User: The site on the bacterial YncE family protein mixes exposed strand backbone and nonpolar patches with charged side chains. How does a binder cover such a surface without leaving polar groups stripped of water and unpaired?

Target sequence: MARKVYVNLQDENVLAVIDPATDTVVGRYPVEGCQGNHGMALDPEHHRAFLACQGNDVLTVFNLDSHQAIAHLPMAKGADVVAFDPGLGRIYVACSIGAISVFQEDDPDHFRKLEDFPVEKKVHSLAVDVRTHRVYAPEEQEGGQPVARMVIFEAIAGAPAVSPEAGR

Starting minibinder, 85 residues: MSDDDDILIEIATELKKPSPKKKLRKIEKYYAKELGIPDPNAKFGLDELLKNMSEEEQETVLKMAAIILLKELQNKRGINYAVED

Predicted starting complex, target first:
């Protein structure tokens, strides 16, 4: 598979596709229903992009084959970095208001919001270890006091998310 | 895209693979220079975190820190991108 680079043109609400071998733009696609596509992660197996839309506080799921937005899910304010755990189908967004917004990919066409997991304010970034499913997030403050700390969160693995069909 | 962006794309590609600690520290130092951070381990409080970890756990933490610094550099440059191989 040829290498592709996907670039958010945040001020234009566009996802650009670049062929890095030729340094050429091979596609420019509007991200409908997204304002300010900032953070991004990929599910390359299913050809999906997950876009944190800062301007309207939604996570947008973009189909990289059809070049269409296929889902918009509510997200906490101040969204920045997105990370994806393909083993769990989990999408994490660091939200500087004090949350990690957590989403589930049930399959390539069905997505759910799981929670806004509370963290300190000004957490802008995170990374996920796909082997252990742990989420790493740097803290800049605790209770308004400056700190320098990497916090490690265990994944809530195997627990069912809020079901669209309430069980009996 | 600049020559610096090509370097970041290659680093992002390498961070998808298992990486030895020595290579991760080199990548971390590159990011720290570009971000103007004199000691990225101190920025994240890593010295205490790593103190009682196995070699494998240390590699994981350093890899996560390198990924986080990559995202910070992308944000500073106003260009958020992802690489698909």
């Amino acid at each position: 598979m040829a290498r592709k680079v996907y670039v958010n043109l945040q001020d234009e609400n566009v996802l650009a596709v670049i062929d890095p071998a030729t340094d050429t733009v091979v596609g420019r696609y509007p991200v409908e229903g997204c304002q300010g596509n900032h953070g991004m992660a990929l599910d390359p197996e299913h050809h999906r992009a997950f876009l944190a839309c800062q301007g309207n506080d939604v996570l947008t799921v973009f189909n990289l084959d059809s070049h269409q937005a296929i889902a918009h899910l509510p997200m906490a304010k101040g969204a920045d970095v997105v990370a994806f755990d393909p083993g769990l189908g989990r999408i994490y967004v660091a939200c500087s208001i004090g949350a990690i917004s957590v989403f589930q990919e049930d399959d390539p066409d069905h997505f759910r919001k799981l929670e806004d997991f509370p963290v300190e304010k000004k957490v802008h970034s995170l990374a996920v270890d796909v082997r252990t499913h742990r989420v790493y997030a740097p803290e800049e403050q605790e209770g308004g006091q400056p700190v320098a700390r990497m916090v490690i969160f265990e994944a809530i693995a195997g627990a069912p998310a809020v079901s669209p069909e309430a069980g009996r | 895209m600049s020559d610096d962006d090509d370097i970041l794309i290659e680093i992002a590609t390498e961070l998808k693979k298992p990486s030895p600690k020595k290579k991760l520290r080199k990548i971390e130092k590159y990011y720290a220079k570009e971000l103007g951070i004199p000691d990225p381990n101190a920025k994240f409080g890593l010295d205490e975190l790593l103190k009682n970890m196995s070699e494998e756990e240390q590699e994981t933490v350093l890899k996560m820190a390198a990924i986080i610094l990559l995202k910070e550099l992308q944000n500073k440059r106003g260009i958020n991108y992802a690489v698909e191989d």

Reply: This one pairs its terminal strand with the target's, from target Lys4 to Asn8, and lays helices across target Ala127, Pro138 and Met150. The structures, and every gain, loss or tie in binding, are computed rather than measured.

User: What happens with binder edits Glu56 to Ala and Lys71 to Met?

Reply: Predicted binding is about the same, so the starting design remains the template, the best so far on which each trial builds. In the fifth helix, Ala56 gives up a salt bridge to target Arg131, while Met71 rests against target Val81 as lysine does. That bridge may be dispensable.

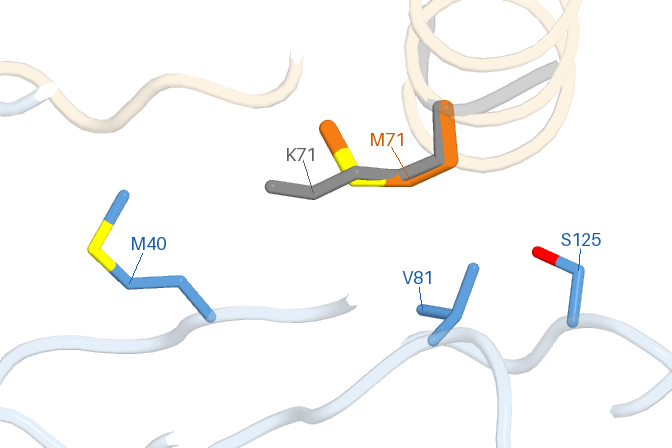
Lys71 to Met near target Met40, Val81 and Ser125, with the old side chain gray, the new orange and target residues blue. These views use one predicted model apiece and draw its polar contacts as dashes; a bond that most other predictions lack is treated as absent in the text.

User: And Val61 to Lys with Ile68 to Glu?

Reply: The variant is predicted to bind far more weakly, and cannot be placed reliably. In the template, Val61 only grazes target Tyr136, but Ile68 nestles among target Leu126, Ala127, Pro138 and Met150. Burying a carboxylate there is probably costly.

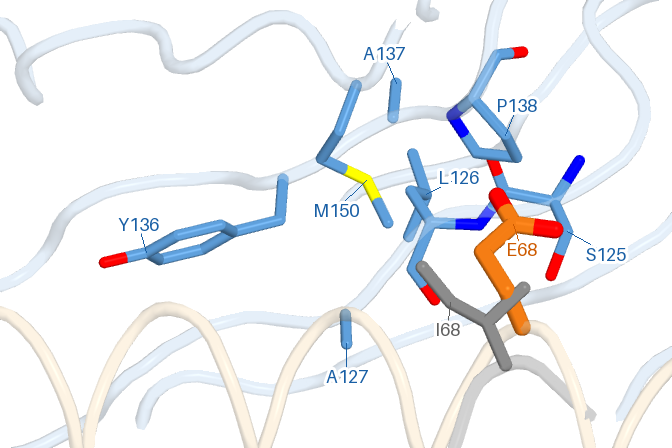
Ile68 to Glu, overlaid on the earlier pose, among target Leu126, Ala127, Pro138 and Met150.

User: What about Gly45 to Asp and Leu49 to Ile?

Reply: Much weaker binding is predicted. Loop residue 45 loses its backbone hydrogen bond to target Ala148, and residue 49 keeps target Met150 but loses Ile152. The loop may need glycine's conformational freedom.

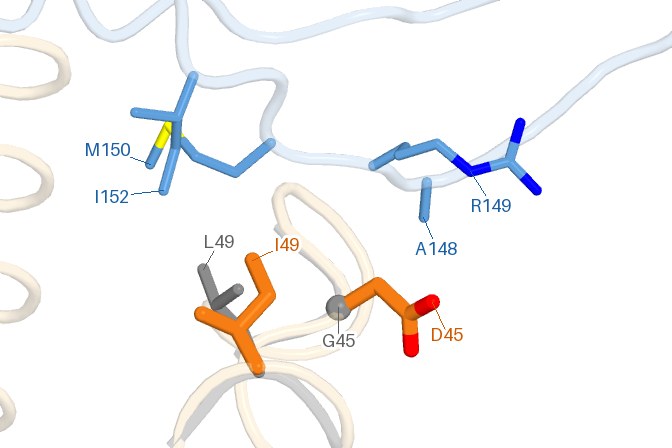
Gly45 to Asp and Leu49 to Ile beside target Ala148, Met150 and Ile152.

User: Phe44 to Ile with Ala65 to Asn?

Reply: This pair is expected to bind far more weakly, with no dependable pose. The template's Phe44 covers target Pro138 and Met150 and bonds to the latter's backbone, while Ala65 hardly reaches that methionine. Isoleucine probably cannot replace the broad ring, though asparagine may also hurt.

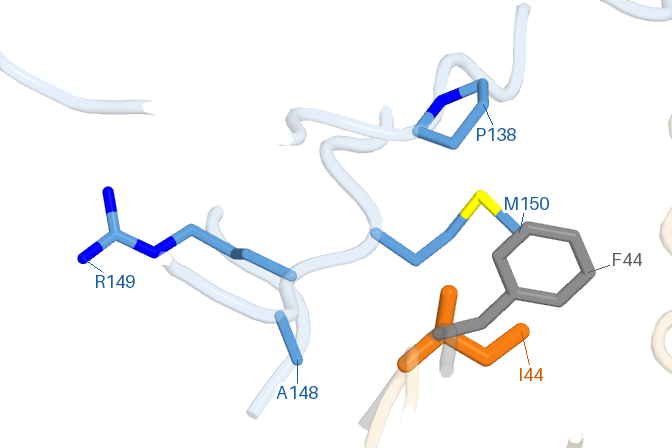
Phe44 to Ile near target Pro138 and Met150.

User: Thr13 to Phe and Lys43 to Tyr?

Reply: The design is predicted to bind more tightly, and both edits enter the template. The old residues only skim the target. Now Phe13, in the first helix, lies against target Arg3 and Val5, and Tyr43 makes a backbone hydrogen bond with target Arg149. Either could account for the gain.

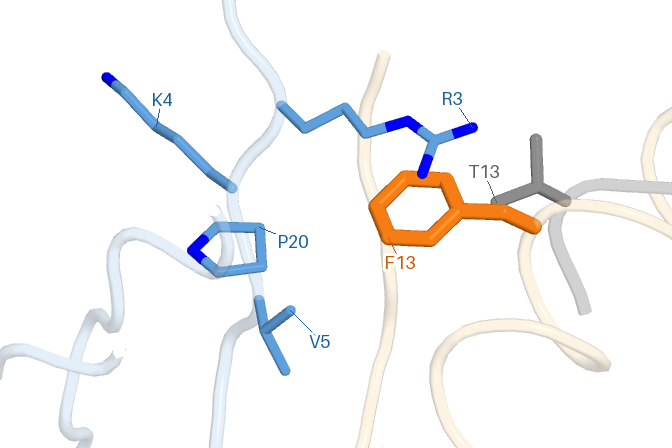
Thr13 to Phe beside target Arg3 and Val5.

User: How do Gly45 to Glu and Val83 to Leu fare?

Reply: They weaken predicted binding. Residue 45 still brushes target Ala148 and Arg149, and strand residue 83 still meets target Val5. Binder Leu49 loses target Met150, but the contacts otherwise explain little.

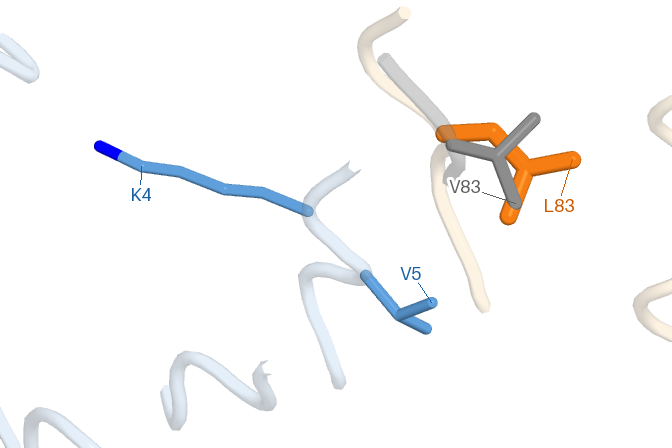
Val83 to Leu beside target Lys4 and Val5.

User: Tyr43 to Trp with Glu57 to Arg?

Reply: This variant is modelled to bind more weakly. Trp43 loses the backbone bond to target Arg149. Arg57, unlike the glutamate, reaches the target, pairing with its Glu165 but approaching its Arg134. Repulsion and the lost bond may outweigh the new salt bridge.

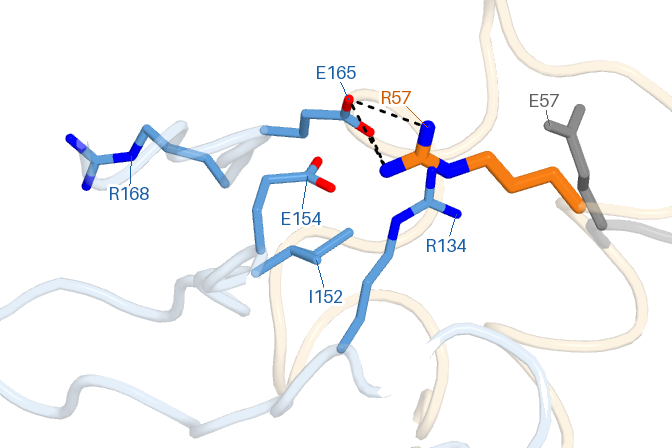
Glu57 to Arg near target Arg134 and Glu165.

User: Lys71 to Phe and Val83 to Gln?

Reply: Predicted binding weakens. Phe71 keeps contact with target Val81, but Gln83 leaves target Val5, and hydrogen bonds to target His38 and His47 disappear elsewhere. A polar amide may suit that valine poorly.

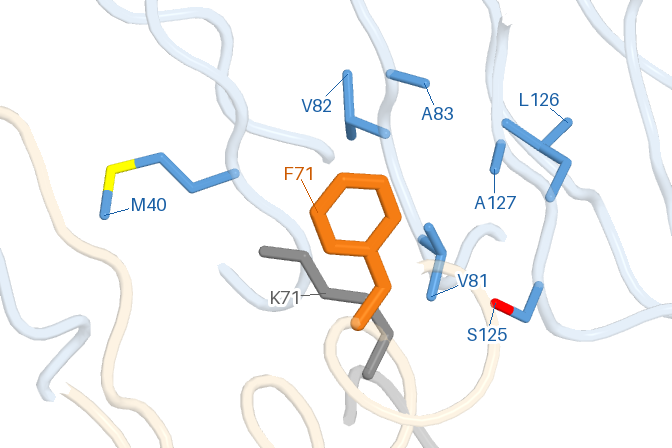
Lys71 to Phe near target Met40, Val81 and Ala127.

User: What of Lys17 to Glu and Ser19 to Val?

Reply: Tighter binding is predicted, and the template takes both. Neither new loop residue holds a steady target contact, but Lys17's positive charge no longer sits near target Arg3. Relief of repulsion is plausible, although Val19 may contribute.

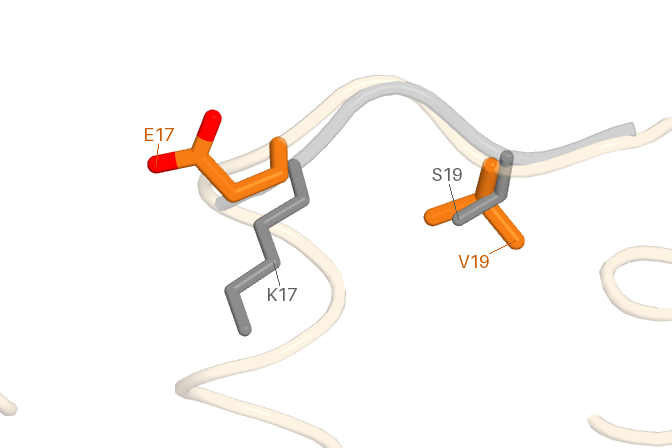
Lys17 to Glu and Ser19 to Val, with no target residue close enough to draw.

User: Phe44 to Ile, now with Glu56 to Arg?

Reply: The design is predicted to bind far more weakly, and its placement is uncertain. It removes the ring from target Pro138 and Met150 and reverses the charge facing target Arg131. Both Ile44 variants fare badly, which implicates that edit without isolating it.

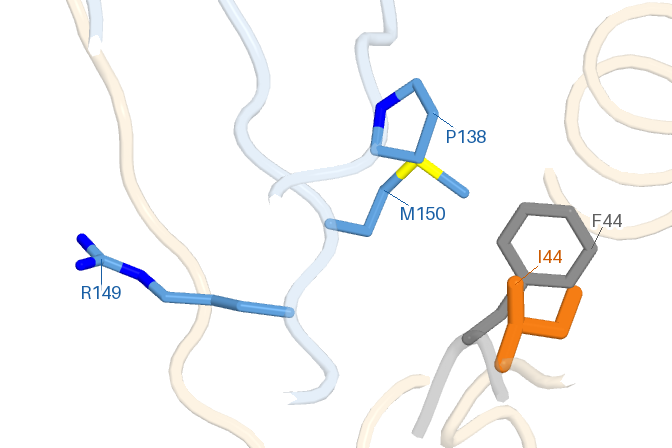
Phe44 to Ile beside target Pro138, Arg149 and Met150.

User: Phe13 to Val and Ala82 to Pro?

Reply: Binding is computed to weaken. Val13 still touches target Arg3, but residue 82 loses its backbone bond to target Tyr6, and binder Asn80 loses its own to target Asn8. Proline lacks an amide hydrogen, so it probably disrupts the strand pairing.

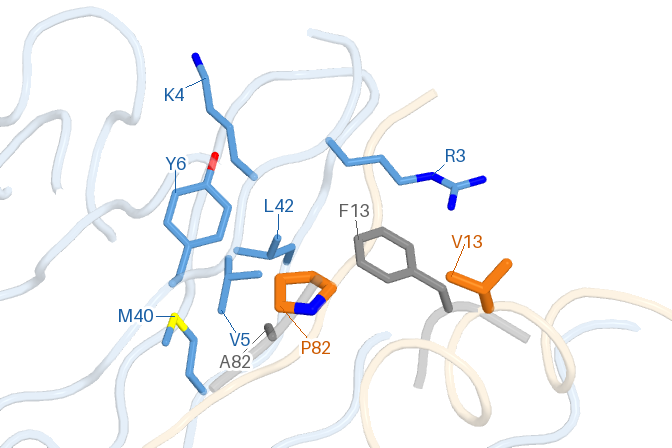
Ala82 to Pro and Phe13 to Val with target Arg3, Tyr6 and Leu42.

User: Met1 to Leu with Asn80 to Ser?

Reply: These are predicted to bind much more weakly. Leu1 preserves contact with target Ile18. Ser80 stays paired with target Asn8, but trades asparagine's packing and hydrogen bond with target His38 for a bond to that residue's backbone. Serine may be too short.

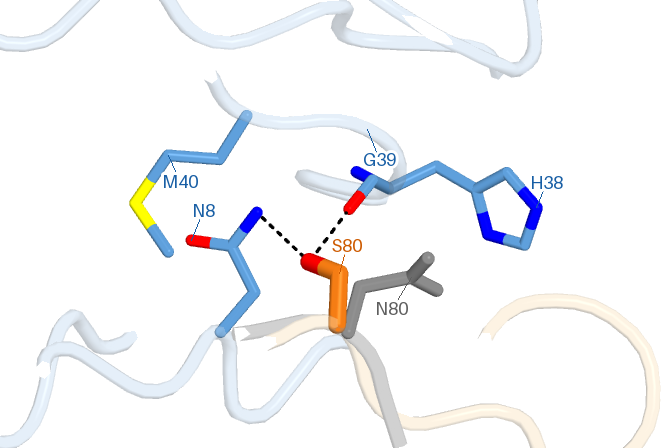
Asn80 to Ser near target Asn8 and His38.

User: And Leu49 to Ile with Glu84 to Asp?

Reply: Predicted binding is essentially unchanged, and the template stays. Ile49 loosens against target Met150. Asp84 loses target Tyr6 and Pro44 but retains its backbone bond to target Lys4, and new contacts from its neighbors may compensate. Tolerance of Ile49 here points toward Asp45 in the earlier loss.

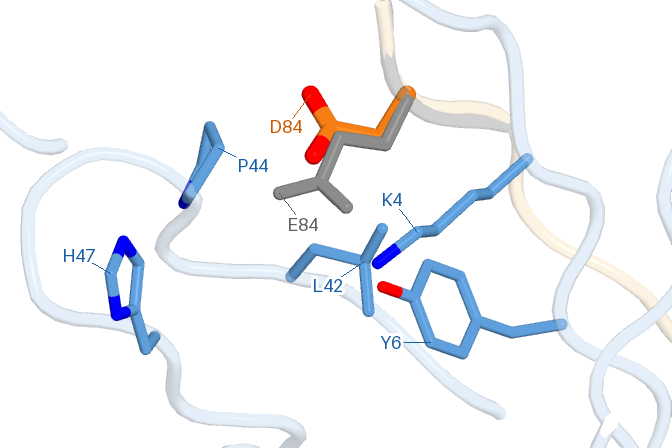
Glu84 to Asp near target Lys4, Tyr6 and Pro44.

User: Phe13 to Lys and Ala42 to Gly?

Reply: The prediction is far weaker binding. Residue 13 leaves target Arg3, which also loses its salt bridge to binder Glu10. Residue 42 remains marginal to target Ala148. Lysine may be repelled by the arginine, while glycine could loosen the third helix.

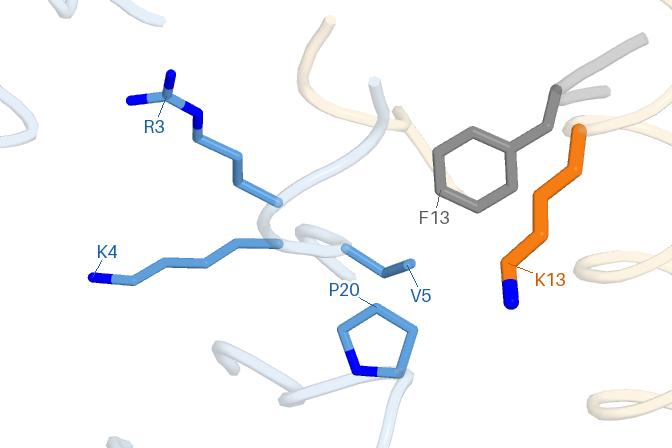
Phe13 to Lys near target Arg3 and Val5.

User: What follows from Lys71 to Thr and Glu72 to Tyr?

Reply: The variant is expected to bind more weakly. Both positions keep their contacts, with Thr71 adding a hydrogen bond to target Ser125 and Tyr72 reaching target His124. Binder Asn75 loses its bond to target His38, but the contacts give no clear explanation.

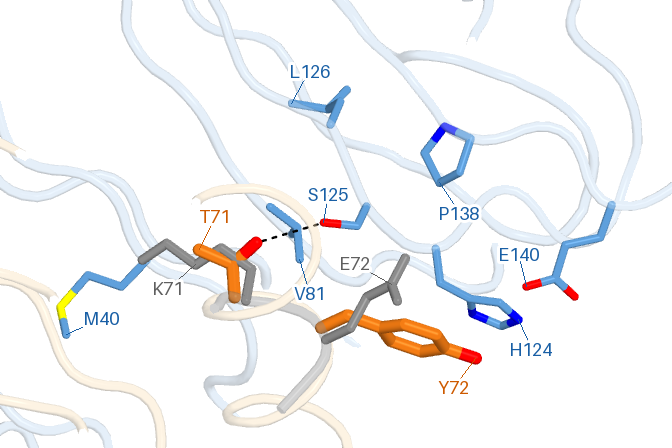
Lys71 to Thr and Glu72 to Tyr near target Val81, His124 and Ser125.

User: Ile9 to Lys with Glu56 to Asp?

Reply: Modelled binding weakens. Asp56 preserves the bridge to target Arg131, whereas Lys9 abandons target Val5. Binder Met1 and Glu10 also lose their partners, suggesting that the first helix is unsettled.

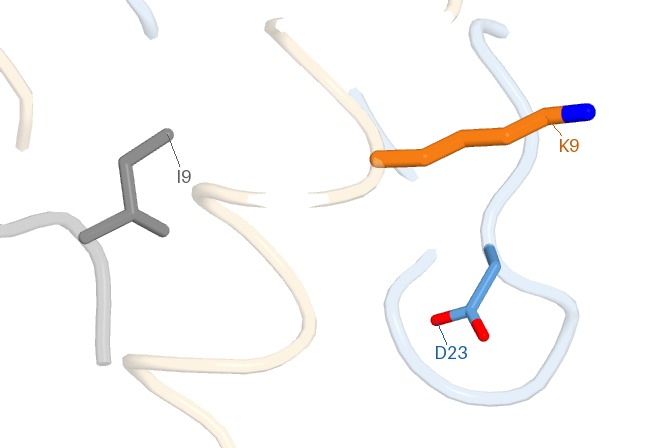
Ile9 to Lys near target Asp23, with the old binder overlaid on the new pose.

User: Glu56 to Gln and Ile68 to Thr?

Reply: This design is predicted to bind more weakly. Gln56 drops the bridge to target Arg131, a loss tolerated earlier. Thr68 keeps target Leu126 and Pro138 but exchanges Tyr136 and Ala137 for Ala127. Being smaller and more polar, it probably fills the patch less well.

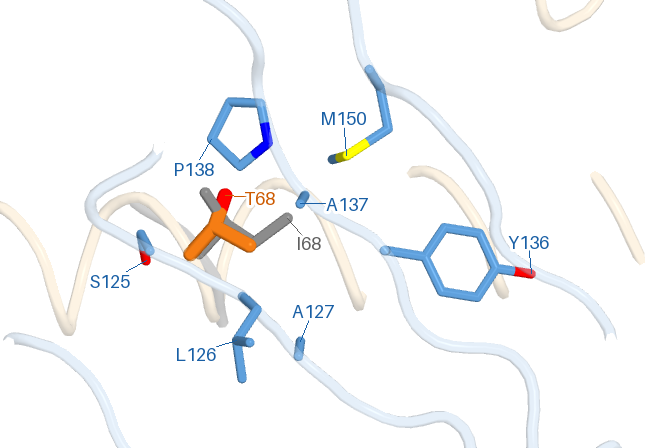
Ile68 to Thr among target Leu126, Ala127, Tyr136 and Pro138.

User: Leu46 to Ser with Glu72 to Gln?

Reply: Predicted binding weakens sharply. Gln72 still meets target Ser125. Ser46 loses only a glancing contact with target Met150, yet binder Tyr43 and Phe44 lose their backbone bonds to the target. Leu46 may therefore hold that segment in place.

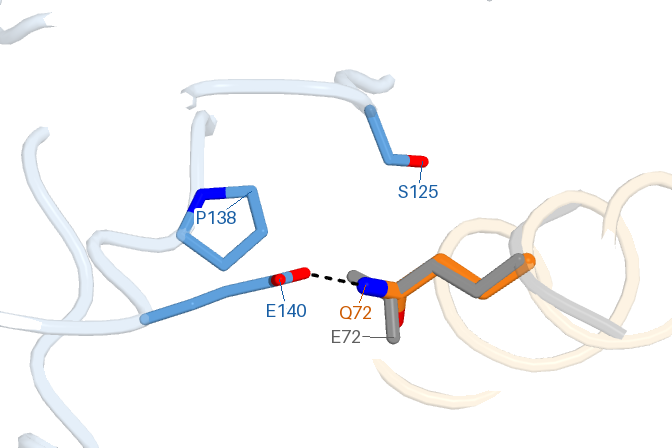
Glu72 to Gln near target Ser125, Pro138 and Glu140.

User: Which design is best overall?

Reply: The one carrying Thr13 to Phe, Lys17 to Glu, Ser19 to Val and Lys43 to Tyr. It is predicted to bind far more tightly than the start, with a confidently modelled interface.

Final sequence: MSDDDDILIEIAFELKEPVPKKKLRKIEKYYAKELGIPDPNAYFGLDELLKNMSEEEQETVLKMAAIILLKELQNKRGINYAVED

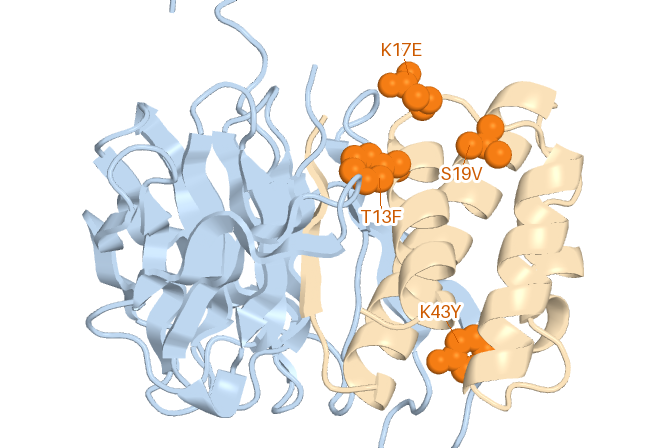
The final complex, with the target pale blue, the binder pale orange and changed side chains as orange spheres.

User: What does this target want from a binder?

Reply: The predictions favor nonpolar anchors: aromatic Phe44 on target Pro138 and Met150, Ile68 against target Leu126 and Tyr136, and Leu46 as likely support. They also favor Ile9 on target Val5, with Phe13 and acidic Glu10 at target Arg3. Backbone bonds from binder Tyr43, Asn80, Ala82 and Glu84 satisfy the target's exposed strands, with asparagine also fitting target His38.

Because the edits come in pairs, individual roles remain inferences. Still, the predictions argue against positive charge near target Arg3, polar replacements for the anchors, acids in place of binder Gly45, and proline in the pairing strand.